The target was ribonuclease VapC from Bacteroidota.

Target sequence: MSGNRSLADTNAFIYLLRKHPAVKPLIDTVWGYSFITKIELLGKPGITQKEIETVKQMLDTCFIVPHSDAINELAIELKQDYHLKIPDAIIAATALYSDIPLITADKDFTKIKELDIILIEL

Starting minibinder sequence: EFSLKGSTKKGIKNLKKIAEDNFEVFKKLIIKILGVEDPKAFEEEYEPEMEELYKKFKAIYKKRKKAGKSSPLDLFMVILDLADELEELRKQ

Computed backbone of the complex, before any changes:
């Protein structure tokens, strides 16, 4: 049983749902998510009931990192230091606060020196 | 190990039941993923196909458990693939 934990960003979950081959080796670890990712996945305009159910079932096999004042404070610092937009700052802060890597296809996260990145190679 | 710290995750509990030989929970999950209009009629028509898919799931799970390369998300994606197989069969 895998005990390693990673935070995945919203696009990582989208690539997984599309069964992109680059993501397959990355689900050996236990995936977590920020509340931002749940909003982005379920809040997609035009989402169908079938898609909603699939996303809910998928996220039910992952862990959520609850939002907190500590994550907010870290996101403020990261936003200042790296000029991040709010969703990215929160996702990066969530991973850094939890001391777990971030799974992402967005190379822009690699500029954040404090953060361990697992990059999806598209 | 499936364990996640903290929250009660029904999906993980259901995956444990499915892995521990609960075909009924497997059927309910497949039916939920497919979003069929009449779950009872679907179950009556496709139970033999779901039994075949469940045998595939158990074989895959056994191999991945032996290799130490299993997570709840991985098992969910296996079930999602099996649900897609059933949907493709229905289109024939």
């Amino acid at each position: 049983m895998s005990g390693n934990r990673s935070l995945a960003d919203t696009n990582a979950f989208i690539y997984l749902l599309r069964k992109h081959p680059a993501v397959k080796p990355l689900i050996d670890t236990v995936w977590g998510y920020s509340f931002i990712t749940k909003i982005e996945l379920l809040g997609k305009p035009g989402i169908t009931q079938k898609e909603i159910e699939t996303v809910k079932q998928m996220l039910d096999t992952c862990f959520i990192v609850p939002h907190s004042d500590a994550i907010n404070e870290l996101a403020i610092e990261l936003k200042q230091d790296y000029h991040l937009k709010i969703p990215d700052a929160i996702i990066a802060a969530t991973a850094l606060y939890s001391d777990i890597p971030l799974i992402t296809a967005d190379k822009d996260f690699t500029k954040i020196k404090e953060l361990d990145i697992i990059l999806i190679e598209l | 190990e499936f364990s996640l710290k903290g929250s009660t995750k029904k999906g993980i509990k259901n995956l444990k039941k499915i892995a521990e030989d609960n075909f009924e929970v497997f059927k309910k999950l497949i039916i939920k993923i497919l979003g069929v209009e009449d779950p009872k009629a679907f179950e009556e028509e496709y139970e033999p196909e779901m039994e075949e898919l469940y045998k595939k799931f158990k074989a895959i799970y056994k191999k991945r458990k032996k290799a130490g390369k299993s997570s709840p998300l991985d098992l969910f994606m296996v079930i999602l693939d099996l649900a897609d197989e059933l949907e493709e069969l229905r289109k024939q």

All structures and outcomes here were computed, and none came from a measurement.

## Variant 1: L4I + P72M

L4I + P72M was predicted to bind worse than the starting design, which remained the baseline. In the binder's N-terminal loop, Leu4 had rested against target Phe63, whereas Ile4 found no steady partner. Met72 in helix 4 only grazed target Thr61, as proline had. The cost could have come from the lost loop contact or from removing a rigid proline at the start of a helix.

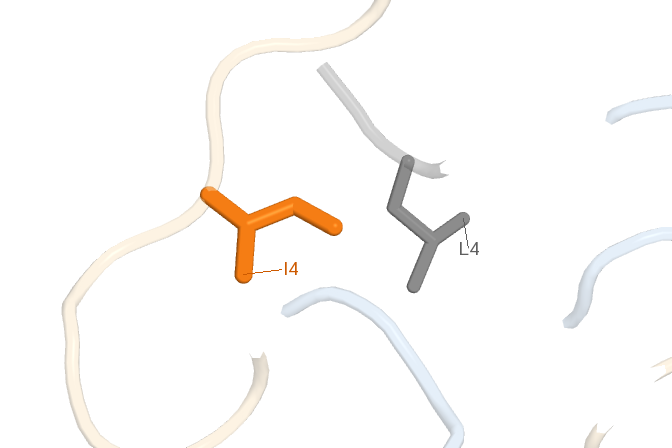
L4I, with the old binder laid onto the new pose and no target residue near enough to draw; close-ups show old side chains in gray, new ones in orange and target residues in blue. Throughout, dashed lines are the polar contacts of just the one model drawn; only those that persist from model to model count as bonds in the text.

## Variant 2: E1R + G11A

E1R + G11A left predicted binding about the same and was not kept. Arg1 lost the binder's faint touch on target Ser2. In helix 1, Ala11 leaned on target Asp60, replacing glycine's backbone hydrogen bond. Binder Thr8 gained a hydrogen bond to the Asp60 backbone, perhaps offsetting the lost packing of binder Leu4, Ile12 and Leu15.

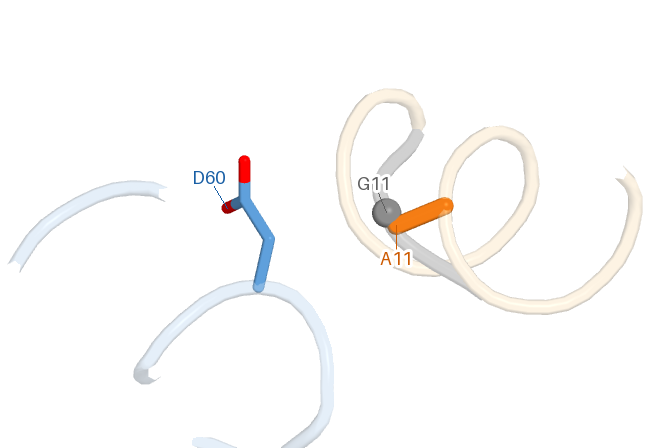
G11A beside target Asp60.

## Variant 3: E1Y + L73F

With E1Y + L73F, the design was expected to be a far weaker binder. It could not be placed reliably on the target, so its new contacts were unknown. Leu73 in binder helix 4 had nestled among target Leu16, Ile27, Trp31 and Cys62. A phenyl ring may have been too bulky for that hydrophobic pocket, although the terminal edit could not be excluded.

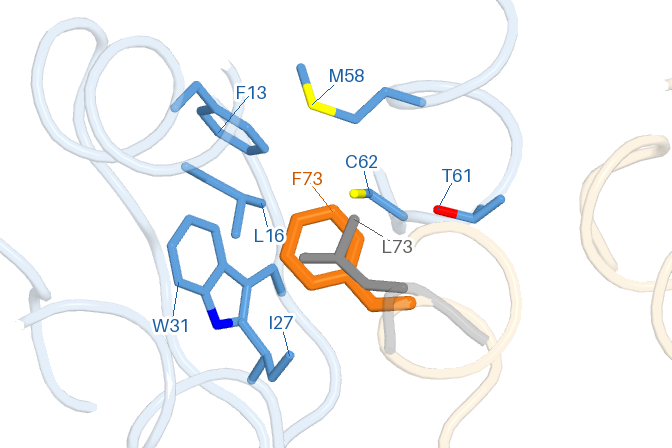
L73F among target residues including Leu16, Ile27, Trp31 and Cys62.

## Variant 4: F76H + D81Y

F76H + D81Y was predicted to bind far worse, and no dependable binding geometry emerged. In helix 4 of the baseline, Phe76 had covered target Gln57, Met58 and Thr61, while Asp81 formed a salt bridge with target Lys19. Making the ring smaller and more polar while removing that charge plausibly undermined the helix's hold.

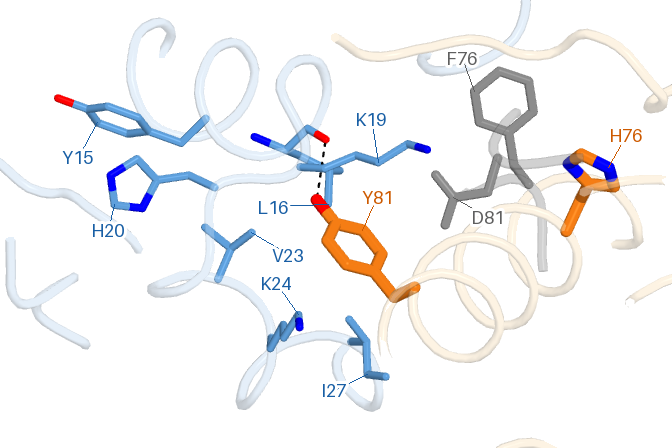
F76H + D81Y, with target residues including Leu16, Lys19 and Ile27.

## Variant 5: L4I + K5P

Predicted binding was essentially unchanged by L4I + K5P, and the baseline stood. This time binder Ile4 stayed against target Phe63, and Pro5 joined it, where lysine had made no lasting contact. Isoleucine was thus tolerated in this loop, at least beside proline, but extra packing there brought no evident benefit.

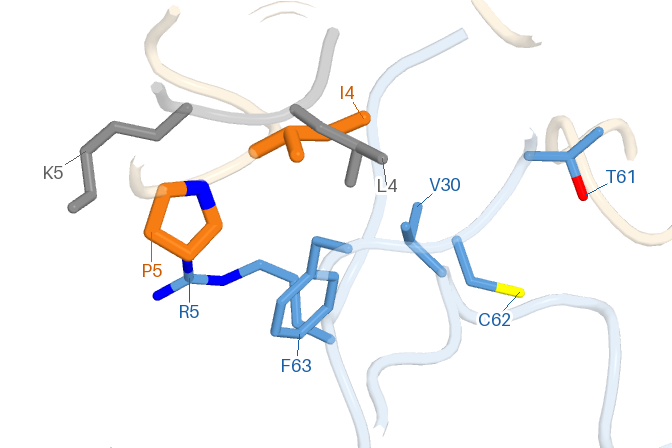
L4I + K5P near target Phe63, Cys62 and Val30.

## Variant 6: L4E + K32R

L4E + K32R was expected to bind about as well as the baseline and was set aside. Binder Glu4 gave up the contact with target Phe63, while binder Phe2 reached target Arg5. In helix 2, Arg32 retained lysine's packing against target Glu53 and added a salt bridge to it. Either these changes cancelled or each mattered little.

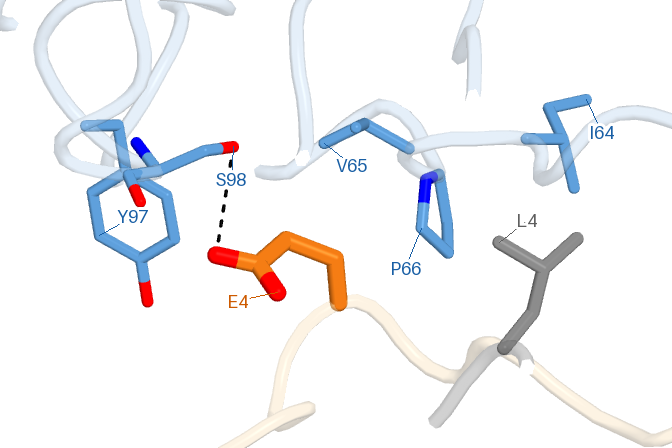
L4E, with the old binder laid onto the new pose, near target Ile64, Pro66 and Tyr97.

## Variant 7: E1K + K32Y

The prediction for E1K + K32Y was far worse binding. Lys1 at the binder's tip merely brushed target Tyr97. Tyr32 lay against target Glu53 and Gln57, but lacked the positive charge that lysine and arginine had offered the glutamate. Losing that complement was a plausible cause, though the edit was not tested alone.

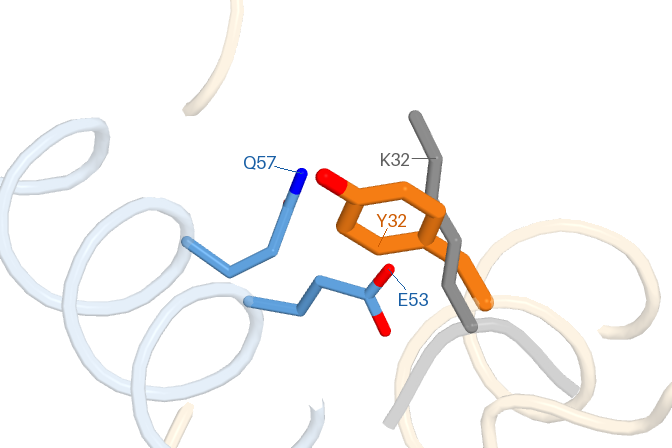
K32Y beside target Glu53 and Gln57.

## Variant 8: S71T + D74G

S71T + D74G was expected to be a stronger binder and became the baseline. In the loop before helix 4, Thr71 kept serine's hydrogen bond to the backbone of target Ile27 and, with its extra methyl group, also packed against target Asp28 and Thr29. Gly74 hardly reached Ile27, where aspartate had rested.

Removing a carboxylate from beside a hydrophobic residue may have helped, as may the added packing, but their shares could not be separated. Binder Lys9 and Asp81 also gained packing against target Cys62 and Lys19, respectively, and binder Arg64 no longer sat near the like charge of target Lys24.

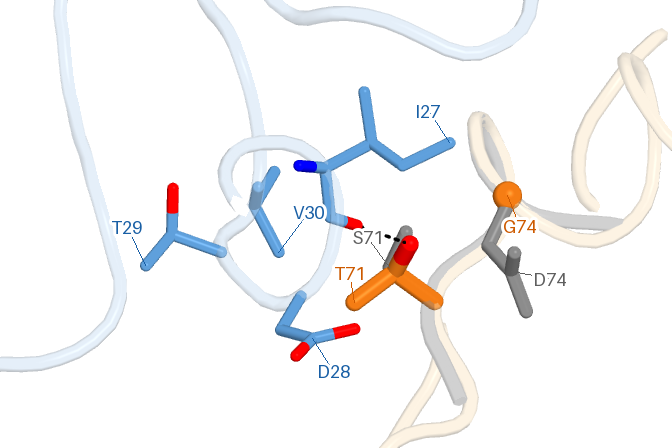
S71T + D74G along target Ile27, Asp28, Thr29 and Val30.

## Variant 9: F26Y + M77V

F26Y + M77V was predicted to bind worse than the new baseline. Position 26 in binder helix 2 had no stable target contact before or after. Val77 in helix 4 still met target Leu16 and Ile27, so the contacts did not explain the decline. Short, branched valine may have filled the space less well or suited the helix less than methionine.

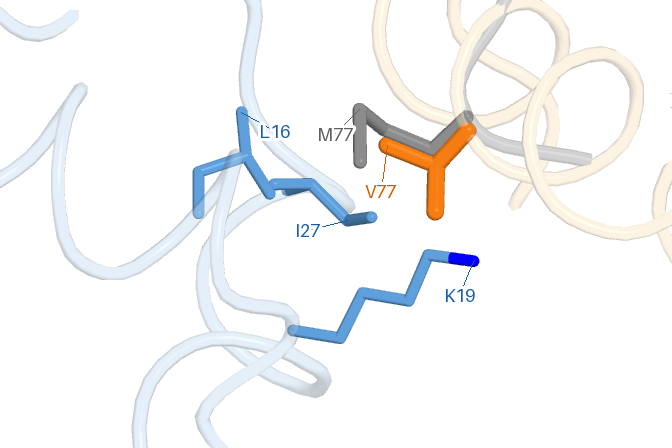
M77V facing target Leu16, Lys19 and Ile27.

## Variant 10: L4V + I12L

A far weaker binder was expected from L4V + I12L. Binder Val4 lost target Phe63, while Leu12 in helix 1 stayed on target Thr61. The pose shifted, and binder Lys9 lost its hydrogen bonds to target Tyr33 and the Leu59 backbone. Since variant 6 had tolerated losing the Phe63 contact, the altered shape at position 12 was a reasonable suspect.

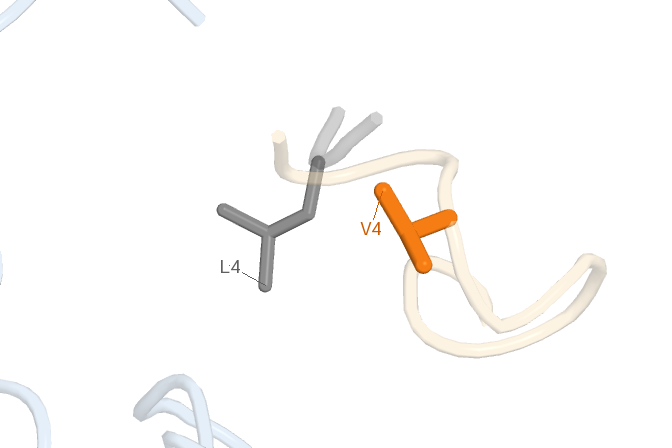
L4V, with the old binder laid onto the new pose and no target residue within drawing range.

## Variant 11: G11A + L80F

G11A + L80F made no appreciable difference to predicted binding and was not carried forward. Phe80 in helix 4 kept leucine's contact with target Thr54 and extended to Leu17 and Lys19. Binder Ala11 again traded a backbone hydrogen bond for packing against target Asp60. Binder Ser7 and Thr8 gained hydrogen bonds to that aspartate, while Lys9 let go of target Tyr33, Leu59 and Asp60. Gains and losses appeared to balance.

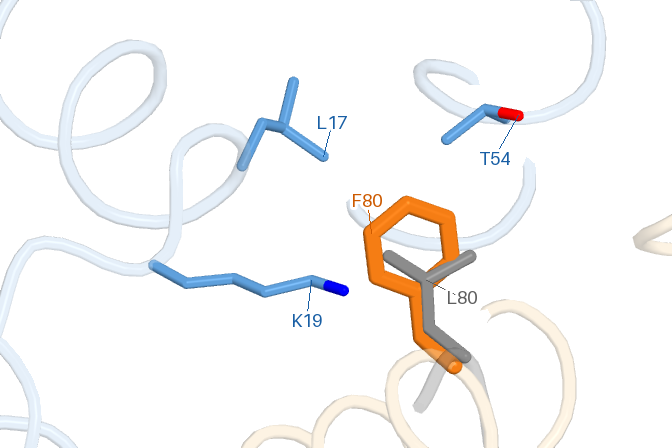
L80F with target Leu17, Lys19 and Thr54.

## Variant 12: K9Q + F76H

The design carrying K9Q + F76H was predicted to bind worse. In the binder's loop, Gln9 preserved hydrogen bonds to the backbones of target Leu59 and Cys62 but lost the one to Tyr33. His76 had the same neighbors as phenylalanine, yet binder Leu29, Lys32 and Leu80 came away from target Gln57, Glu53 and Thr54. A shorter, neutral residue at 9 and a more polar ring at 76 could both have contributed.

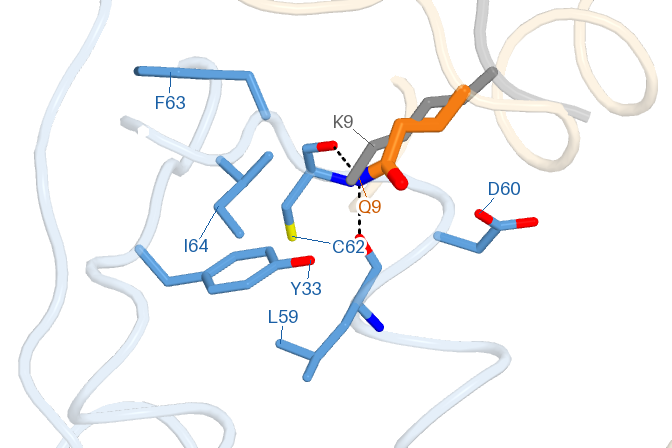
K9Q near target Tyr33, Leu59, Asp60 and Cys62.

## Variant 13: K69P + L80E

K69P + L80E was expected to be a much weaker binder. Pro69 lost the binder loop's contact with target Asp28. Glu80 stayed against target Thr54 and formed a salt bridge with Lys19, but binder Lys9 lost its hold on target Tyr33, Leu59 and Asp60. Proline may have distorted the loop, or a charge may have been costly at a site that had accepted leucine and phenylalanine.

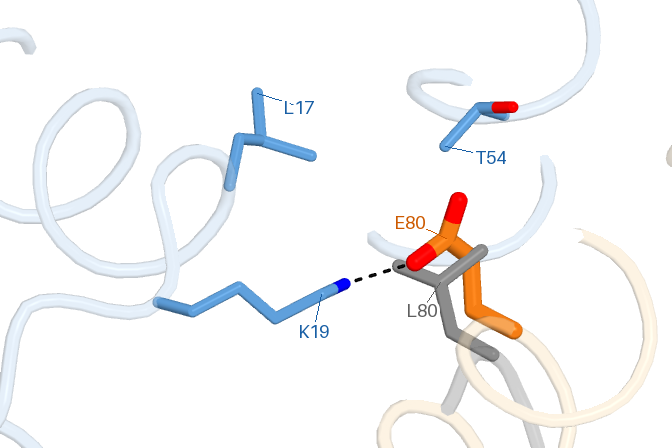
L80E with target Leu17, Lys19 and Thr54.

## Variant 14: I12V + I33L

I12V + I33L was predicted to bind better, and both edits entered the baseline. The smaller Val12 maintained helix 1's contact with target Thr61. In helix 2, Ile33 had only skimmed target Lys50 and Thr54, whereas Leu33 settled against Gln57. Binder Lys9 lost its packing against target Cys62. These modest changes of shape may have seated the helices better against the target helix bearing Gln57 and Thr61, though neither edit was isolated.

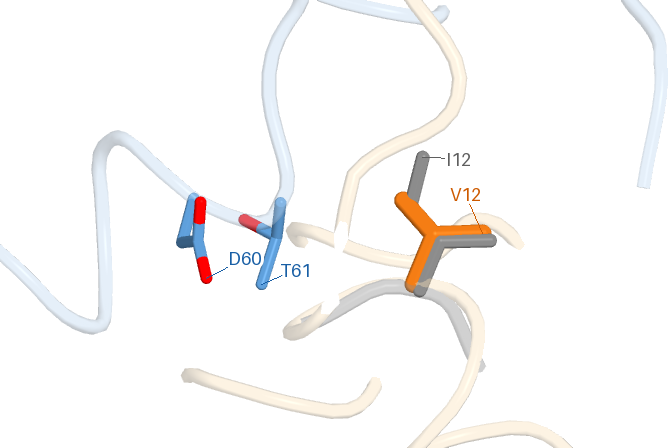
I12V beside target Asp60 and Thr61.

## Variant 15: V12I + K69Y

Worse binding was predicted for V12I + K69Y. The restored binder Ile12 still met target Thr61, but Tyr69 made only glancing contact with target Asp28, and binder Glu87 lost a salt bridge with target Lys50. The result was consistent with a preference for valine at 12, for lysine near the acidic Asp28, or both.

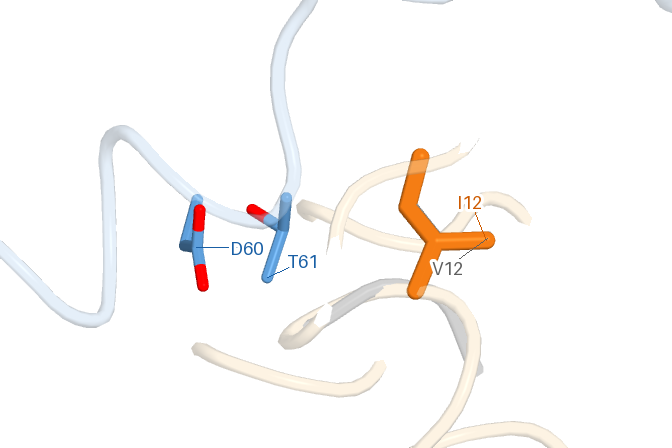
V12I beside target Asp60 and Thr61.

## Variant 16: L33I + T71S

L33I + T71S, a return to the starting residues at both sites, was expected to be a weaker binder. Binder Ile33 withdrew from target Gln57. Ser71 kept the hydrogen bond to target Ile27 and the contact with Asp28 but lost Thr29, and binder Pro72 no longer packed against target Thr61. This supported the value of the packing by Leu33 and Thr71 without showing which mattered more.

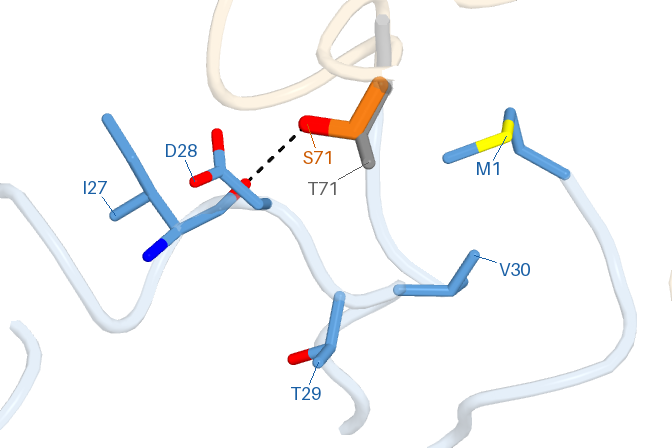
T71S along target Ile27, Asp28 and Thr29.

## Variant 17: F76L + D81Y

With F76L + D81Y, the design was predicted to bind far worse. Binder Leu76 still reached target Gln57, Met58 and Thr61, but Tyr81 lost the salt bridge and scarcely met target Lys19. The binder shifted, gaining interactions with target Ile27 and Asp28 while its Lys9 and Val12 lost contacts. Both variants containing D81Y fared very poorly, suggesting that the charge mattered, but both also replaced Phe76.

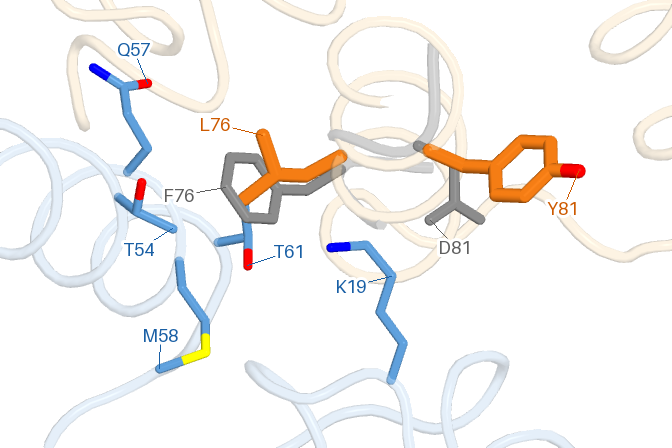
F76L + D81Y with target Lys19, Gln57, Met58 and Thr61.

## Variant 18: L33Y + L34T

L33Y + L34T was expected to give a far weaker binder. In helix 2, Tyr33 added a hydrogen bond to target Gln57, and Thr34, like leucine, only grazed target Lys50. The pose moved, and although binder Lys32 gained a salt bridge with target Glu53, Lys9 lost its hydrogen bonds to target Tyr33, Leu59 and Cys62. The bulky ring may have displaced the binder, or threonine may have disturbed its internal packing.

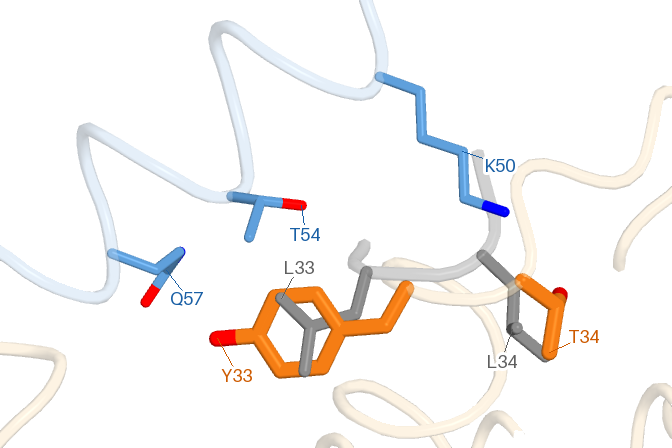
L33Y + L34T facing target Lys50, Thr54 and Gln57.

## Variant 19: K69R + L73M

K69R + L73M was predicted to bind worse and was not kept. Binder Arg69 remained against target Asp28, and Met73 occupied leucine's pocket among target Leu16, Ile27, Trp31 and Cys62. Apart from binder Pro72 losing its packing against target Thr61, the contacts offered little explanation. Flexible methionine may have fitted the pocket less snugly.

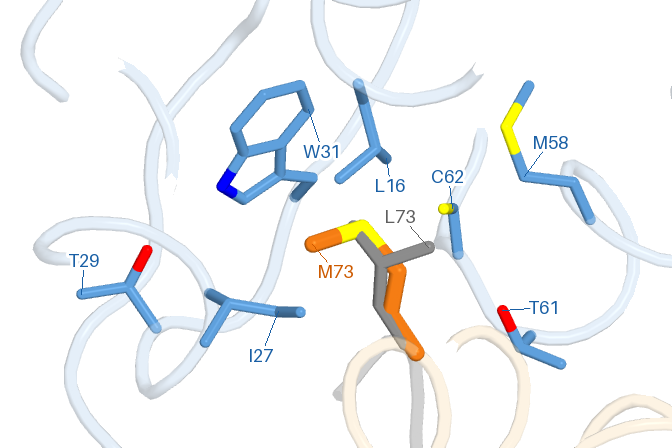
L73M among target residues including Leu16, Ile27, Trp31 and Cys62.

## The final design

The best design overall was variant 14, which carried I12V + I33L + S71T + D74G and was predicted to bind far better than the start, with a confidently modelled interface.

Final sequence: EFSLKGSTKKGVKNLKKIAEDNFEVFKKLIIKLLGVEDPKAFEEEYEPEMEELYKKFKAIYKKRKKAGKSTPLGLFMVILDLADELEELRKQ

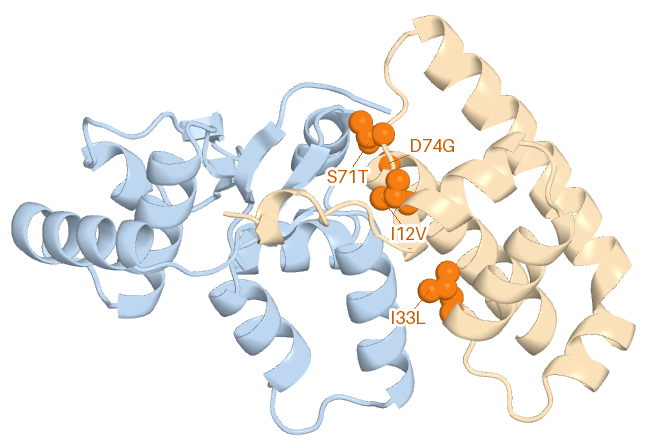
The whole final complex, with the target in pale blue, the binder in pale orange and side chains that differ from the start as orange spheres.

## What this target wants from a binder

The predictions favored a hydrophobic face on binder helix 4: leucine at 73 in the pocket of target Leu16, Ile27, Trp31 and Cys62, phenylalanine at 76 over Gln57, Met58 and Thr61, methionine at 77 against Leu16 and Ile27, and leucine or phenylalanine at 80 by Thr54. Further along, binder Asp81 and Asp84 paired with target Lys19, and binder Glu87 with target Lys50.

Around that face, the favored binder had valine at 12 against target Thr61, leucine at 33 against Gln57, and threonine at 71 bonded to the Ile27 backbone, together with glycine at 74. It also held lysine at 9 for hydrogen bonds to target Tyr33 and the Leu59 and Cys62 backbones, and positive side chains at 32 and 69 near target Glu53 and Asp28.

The predictions disfavored variants with aromatic residues at binder positions 32, 33 or 73, a negative charge at 80, or replacements of Phe76 and Asp81, although paired edits left each single-site preference an inference. A new hydrogen bond or salt bridge did not ensure better predicted binding. The gains came with small changes in side-chain size and shape that preserved the main existing contacts.